The target is DNA-directed RNA polymerase subunit omega from Sulfurovum sp.

Target sequence: MRTEQLTAKAMEKVNFDKYLLANAVGKRAEKIANGAEVLLDYDTSGMKYTDIALREIAEGKITVSLEG

Starting Fv, with heavy (HC) and light (LC) chains each numbered sequentially: VH: EVQLVQSGAEVKKPGASVKVSCKASGYTFTKHAVHWVRQAPGQGLEWIGGIIQYNGRLFYRRKFQGRVTMTADTSTSTVYMELSSLRSEDTAVYYCARLNPGGEGLDYWGQGTLVTVSS VL: DVQVTQSPSSLSASVGDRVTITCRSSESVTSSSGNNWLSWYLHKPGKAPQLLIYEASNRASGVPDRFSGSGSGTDFTLTISSLQPEDFATYYCQQHVDGLMTFGQGTKVEIK

The two are predicted to dock like this:
């Protein structure tokens, strides 16, 4: 998936609120850095934690609260 | 079902080393970090360190740095903790525990391994 | 290193009592990302510890509704709304900032 398509899908999940998306990516990337399970079905070796988190949100593996 | 099964009790002399094993089953071994926690007689829980098996990252409590080595063998789904230069103060029950899927707490624990250090 | 201190160190209570245990950290365990890196455990002699609460307020799988957690930053609370016979144990808070863990000293809850 191209980076532009990935970001567009992730933005859809947060009702196009880029501040909410950045916050959600940061929270999830921190959890992955501390040993949380990666929720993607494919090999993520060599990916930055923020890129993994963005993909998890874009693919619907992580639900982001729109109220928060 | 998720299980962490530890090796049996050990009796050691001061200055020796001990290597405790923790065999995981019932889940994908490389997807959950494993941490080691001990409890000395009459004391609270004390974290020793942890290993993230999928990328090899190690976290050691500073007081154990230089005396502890944690390794993982993915072919046997087993994590090891080796503690060297043992002292009587290292007498404790040693637990392995896995990090929960969200990465925030230790949700499954081994049965514990008593290590006794006596002259 | 981040230190965590529990209060009280012990208490006596009866079945049905409301019990409150506090945990105070030397530095914030609420990260700049907004994650609350604090968990609560129950520990009985001869048994492995049991996770009760993670991320300050989330009950672990199978943990009864009478257990609740709250707090952020440096001040956290575990509450047992109506103490049951199986709840007499030692309780520990634990921080997990930057991959490093620290346990509190423990709070022993004894039958009155």

All structures and binding effects here are computed predictions, and none has been measured.

Round 1, HC L99→I + LC S31→Y, gives a predicted worse binder than the start. HC L99 in CDR-H3 rests against target G35, and LC S31 in CDR-L1 hydrogen-bonds to target E30. The variant has no reliable modelled pose. Either altered branching or added bulk could spoil the fit.

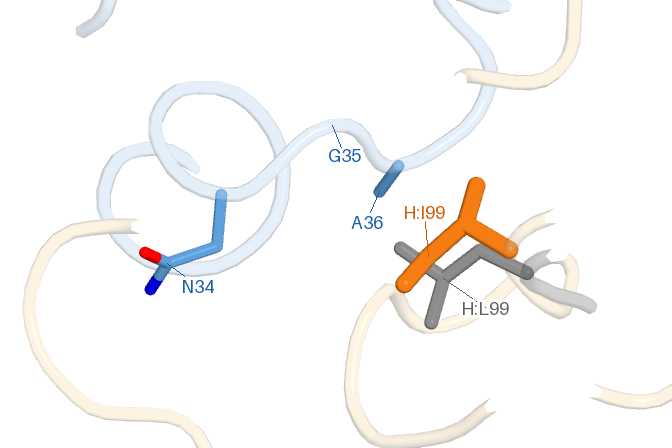
HC L99→I near target N34, G35 and A36, with the old side chain gray, the new one orange and target residues blue. Dashes in these pictures mark polar contacts in a single prediction; only those that persist from model to model count as bonds in the text.

In round 2, HC R57→V is predicted to reduce affinity. This CDR-H2 arginine hydrogen-bonds to the backbone of target A33. The new arrangement is uncertain, but valine's side chain has neither the reach nor a donor for that bond.

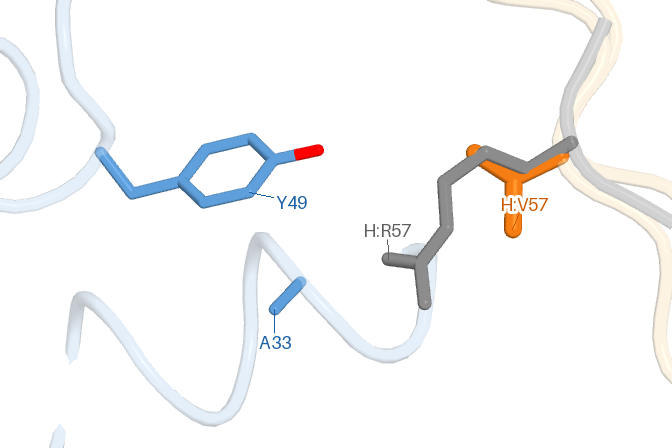
HC R57→V beside target A33 and Y49.

Binding under round 3's HC F59→E + LC S33→G is modelled as impaired. HC F59 in CDR-H2 only grazes target A33, while LC S33 in CDR-L1 sits against target K27. Without a dependable structure or single mutants, the added charge and the extra loop flexibility both remain suspects.

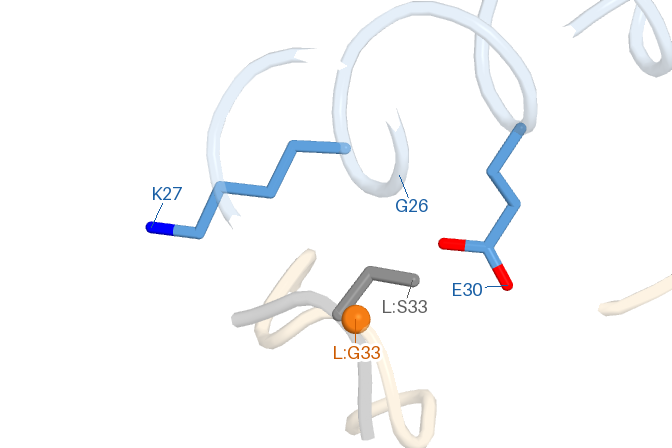
LC S33→G with target G26, K27 and E30.

Round 4, HC R57→Y + LC W37→H, is expected to bind worse. Besides the arginine, this replaces a CDR-L1 tryptophan that hydrogen-bonds to target E30 and covers target E30, K31 and N34. Histidine probably spans less of that helix, though the variant cannot be placed reliably and either mutation could be responsible.

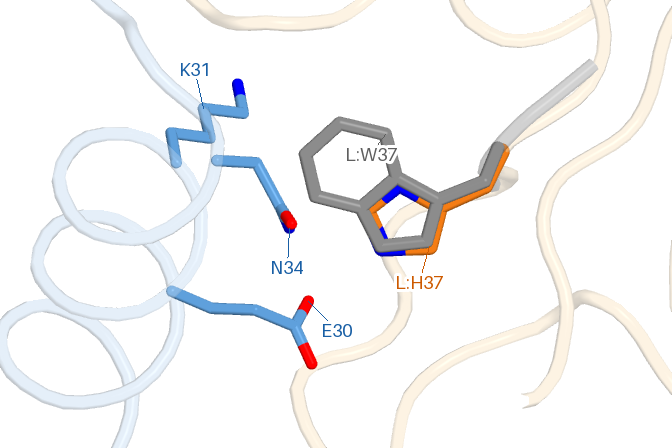
LC W37→H laid onto the earlier design's pose, near target E30, K31 and N34.

For round 5, LC N35→Q, the prediction is lower affinity. This CDR-L1 asparagine hydrogen-bonds to target E30 and the target K27 backbone, and lies against target K27 and K31. The new contacts are unclear, but glutamine keeps the amide, so its extra methylene plausibly misaligns those bonds.

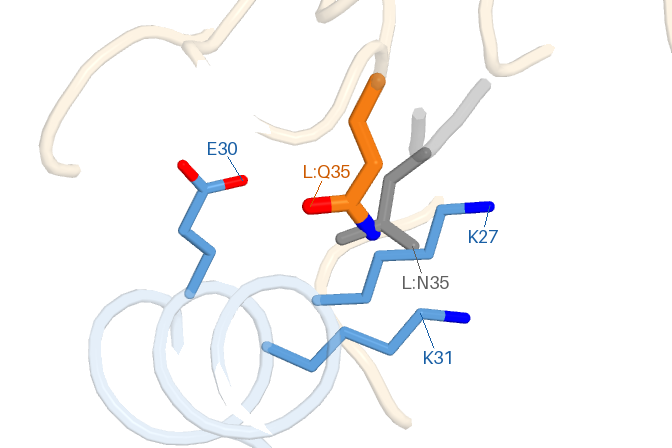
LC N35→Q among target K27, E30 and K31.

Computed binding under HC R57→S, round 6, is impaired. No trustworthy pose emerges. Serine can donate a hydrogen bond but is probably too short to reach the target A33 backbone, which suggests that polarity alone cannot replace arginine.

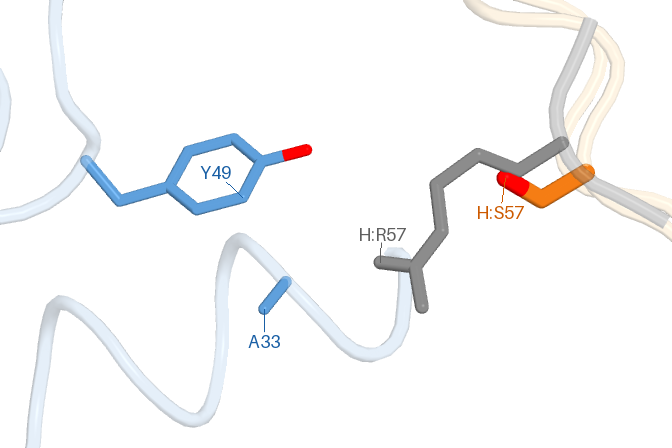
HC R57→S near target A33 and Y49.

Round 7, LC H96→G, gives a predicted better binder and replaces the start as the best design so far. This CDR-L3 position only brushes target N34 before and after, and HC H32 loses its hydrogen bond to target E37. The contacts don't explain the gain, though removing the side chain might let the loop settle more comfortably.

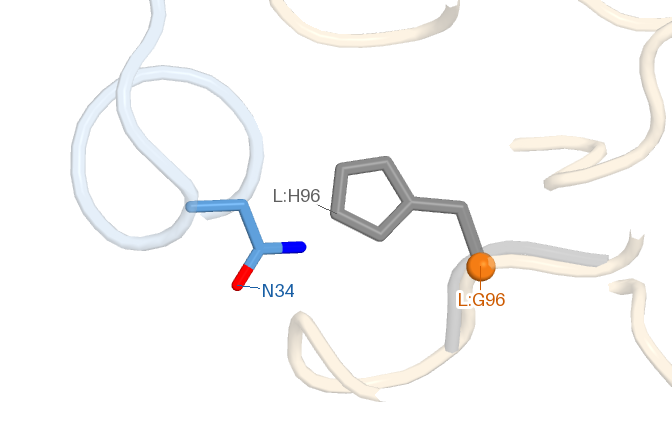
LC H96→G beside target N34.

In round 8, HC R57→L + HC L99→S is predicted to reduce affinity sharply against the new best. Leucine cannot supply arginine's bond to target A33, and serine offers little nonpolar surface to target G35. Both losses may matter, but the modelled complex is too uncertain to say.

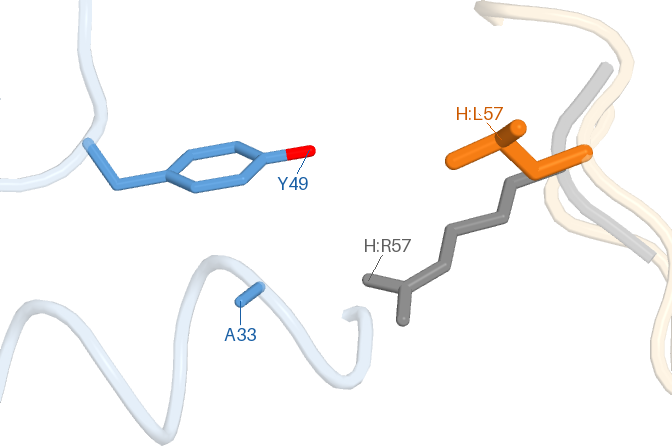
HC R57→L laid onto the earlier design's pose, with target A33 and Y49.

Binding under round 9's LC E55→Q is predicted to suffer. The CDR-L2 glutamate forms a salt bridge with target K31, whereas glutamine hardly contacts it, and LC N35 also stops packing against that lysine. Since the two side chains are similar in size, the charge is likely what counts.

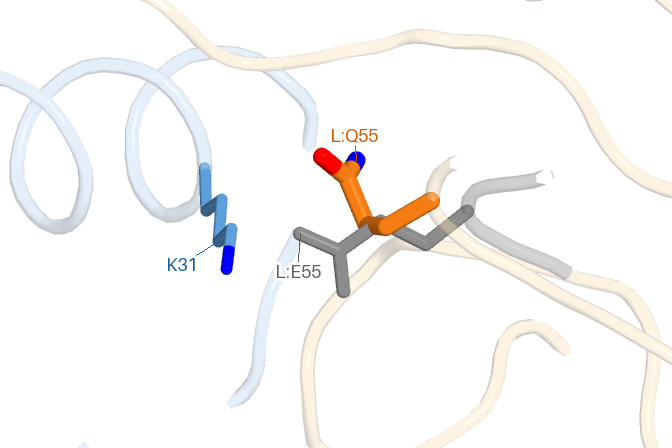
LC E55→Q beside target K31.

Round 10, HC K31→Y, comes out as a worse binder in the model. Both side chains at this CDR-H1 position lie against target E37, and HC I52 even gains contact with target N34, so the contacts leave the decline unexplained.

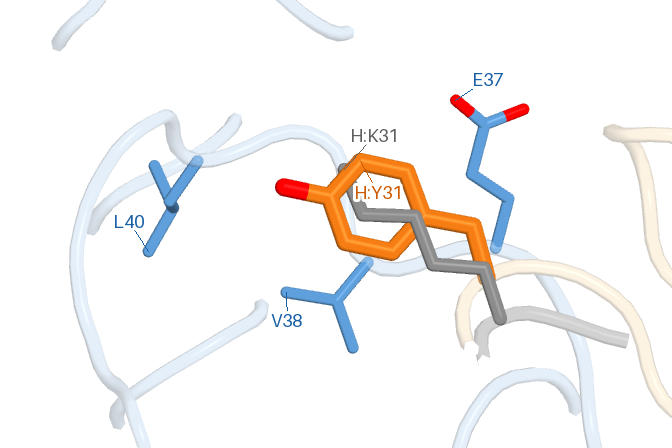
HC K31→Y with target E37, V38 and L40.

For round 11, HC F59→P, the prediction is roughly unchanged affinity, and the mutation is not kept. The faint contact with target A33 disappears and neighbouring contacts shift: HC I52 trades target G35 for N34, HC N55 hydrogen-bonds to the target A33 backbone, and HC R57 bonds to target N34. These gains and losses may cancel.

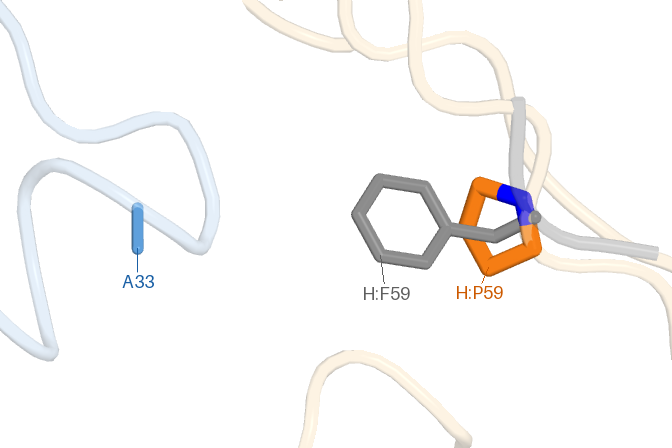
HC F59→P near target A33.

Modelled binding under LC N35→E, round 12, is severely impaired, with no credible pose. Glutamate has glutamine's extra length, lacks the amide donor, and would put a negative charge beside target E30. That combination could explain why it fares so poorly despite the nearby target lysines.

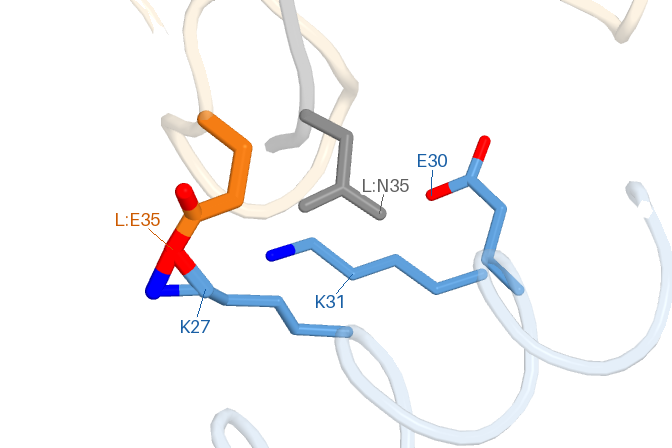
LC N35→E among target K27, E30 and K31.

Round 13, LC S31→D, gives a predicted much worse binder. The hydroxyl that bonds to target E30 becomes a carboxylate. The resulting geometry is unresolved, but replacing a donor with a like charge probably turns attraction into repulsion.

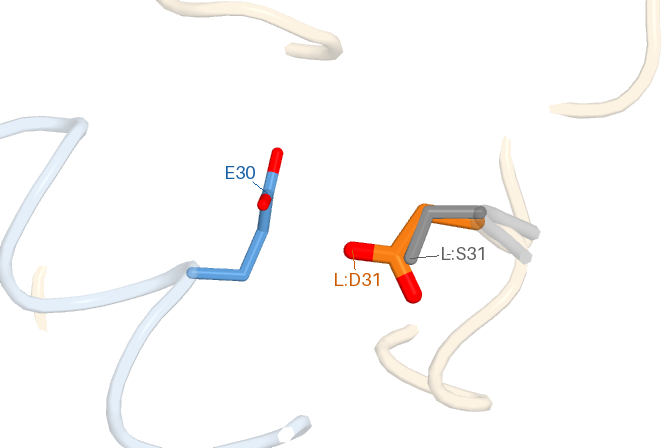
LC S31→D beside target E30.

In round 14, HC G102→Q is computed as about affinity-neutral and is left behind. The CDR-H3 glycine skims target K31 and A36, and glutamine adds only a glancing contact with target R28. HC E104 loses its packing and salt bridge with target K31, hinting that this bridge matters less than the one from LC E55.

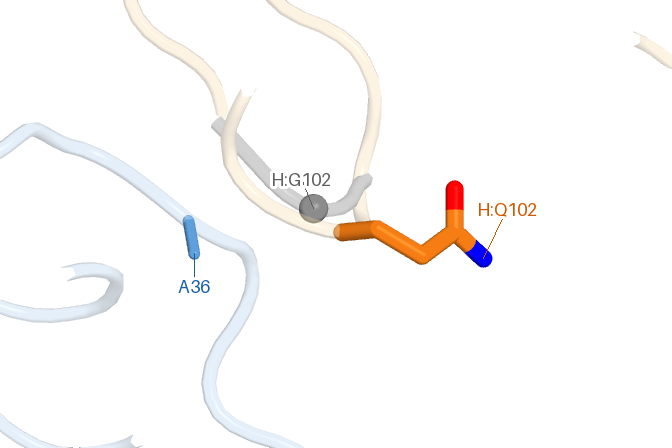
HC G102→Q near target A36.

Binding under round 15's LC S33→Y is predicted to improve. In the best design so far, the serine sits against target E30, whereas tyrosine lies across target G26 and K27. Glycine leaves the helix surface open and lysine has a long aliphatic stem, which plausibly makes a good seat for a ring. The mutation is kept alongside LC H96→G.

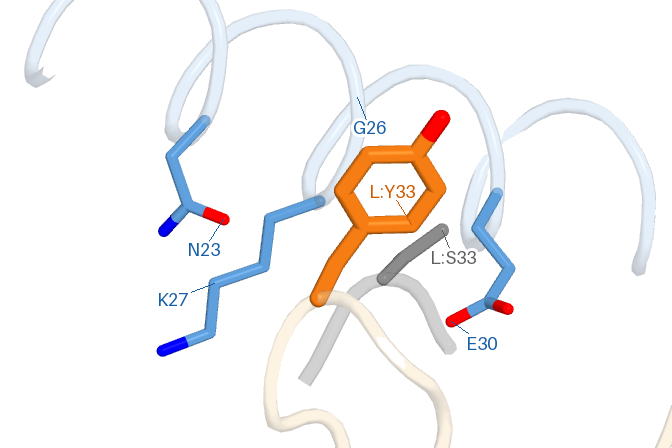
LC S33→Y with target N23, G26, K27 and E30.

Round 16, HC H32→F + HC Q53→L, yields a predicted better binder, and both mutations carry forward. In CDR-H1, the histidine by now only grazes target E37, while phenylalanine packs against it. HC position 53 in CDR-H2 makes no lasting target contact either way. The ring's packing is a plausible contributor, but neither mutation is tested alone.

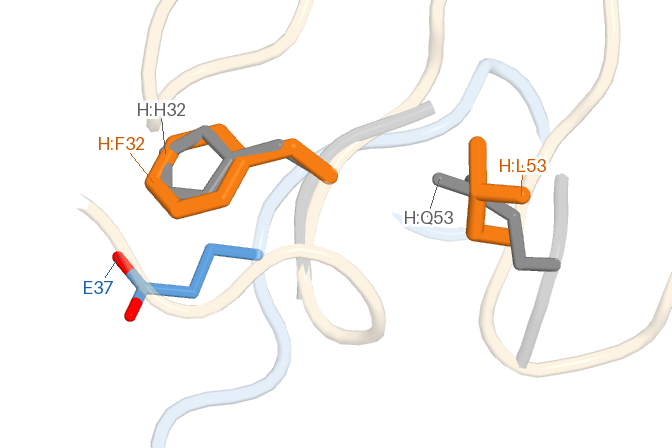
HC H32→F + HC Q53→L, shown with target E37.

For round 17, LC W37→Y, the prediction is reduced affinity. Tyrosine keeps the hydrogen bond and packing with target E30 but gives up target K31 and N34. LC Y33 gains contact with target N23, apparently too little to compensate. Tryptophan's broad double ring seems to matter beyond its hydrogen bond.

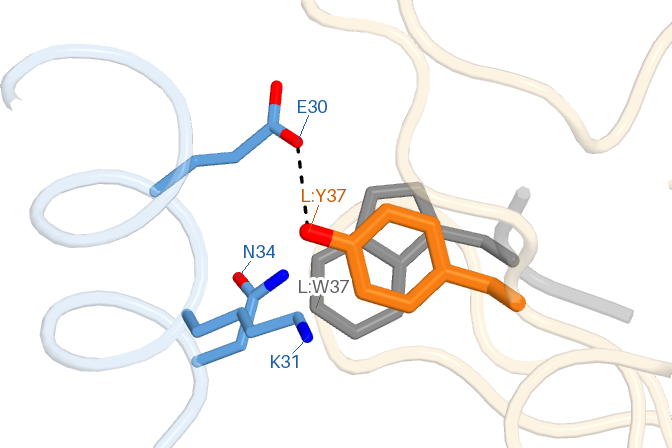
LC W37→Y near target E30, K31 and N34.

The best design overall comes from round 16 and carries HC H32→F + HC Q53→L + LC S33→Y + LC H96→G. It is predicted to bind far better than the start, with moderate confidence in the modelled interface.

Final sequence: VH: EVQLVQSGAEVKKPGASVKVSCKASGYTFTKFAVHWVRQAPGQGLEWIGGIILYNGRLFYRRKFQGRVTMTADTSTSTVYMELSSLRSEDTAVYYCARLNPGGEGLDYWGQGTLVTVSS VL: DVQVTQSPSSLSASVGDRVTITCRSSESVTSSYGNNWLSWYLHKPGKAPQLLIYEASNRASGVPDRFSGSGSGTDFTLTISSLQPEDFATYYCQQGVDGLMTFGQGTKVEIK

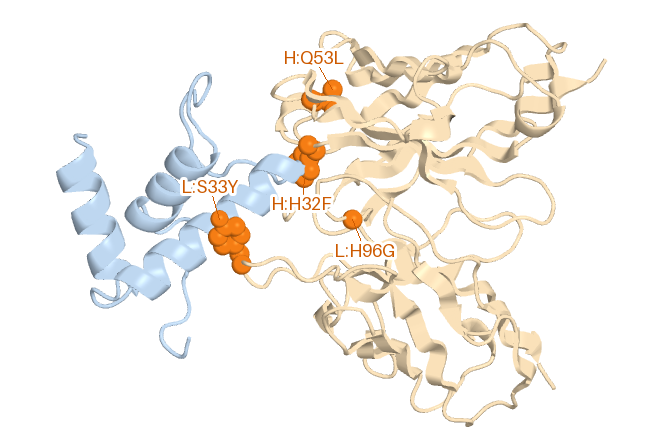
The final complex, with the target pale blue, the binder pale orange and side chains that differ from the start as orange spheres.

Against this target, the predictions favor a light chain closely matched to the helix around target K27, E30 and K31. That means compact hydrogen-bond donors at LC S31 and N35, a broad indole at LC W37, and a negative charge at LC E55. They also favor tyrosine at LC 33, over target G26 and K27, and glycine at LC 96.

On the heavy chain, they favor the long donor HC R57 for the target A33 backbone, and HC F32 against target E37, tested only together with HC L53. Lysine is preferred to tyrosine at HC 31. HC L99 against target G35 looks worth keeping, although it is only changed in pairs. The model also has hydrogen bonds from HC Y54, HC N55, HC P101 and LC G99 to target I32, Y49, E37 and N34 respectively, but those binder positions go untested.

Above all, the predictions argue against acidic side chains next to target E30. They also disfavor lengthening LC N35, shrinking LC W37, neutralizing LC E55 and shortening HC R57, even when the replacement looks conservative.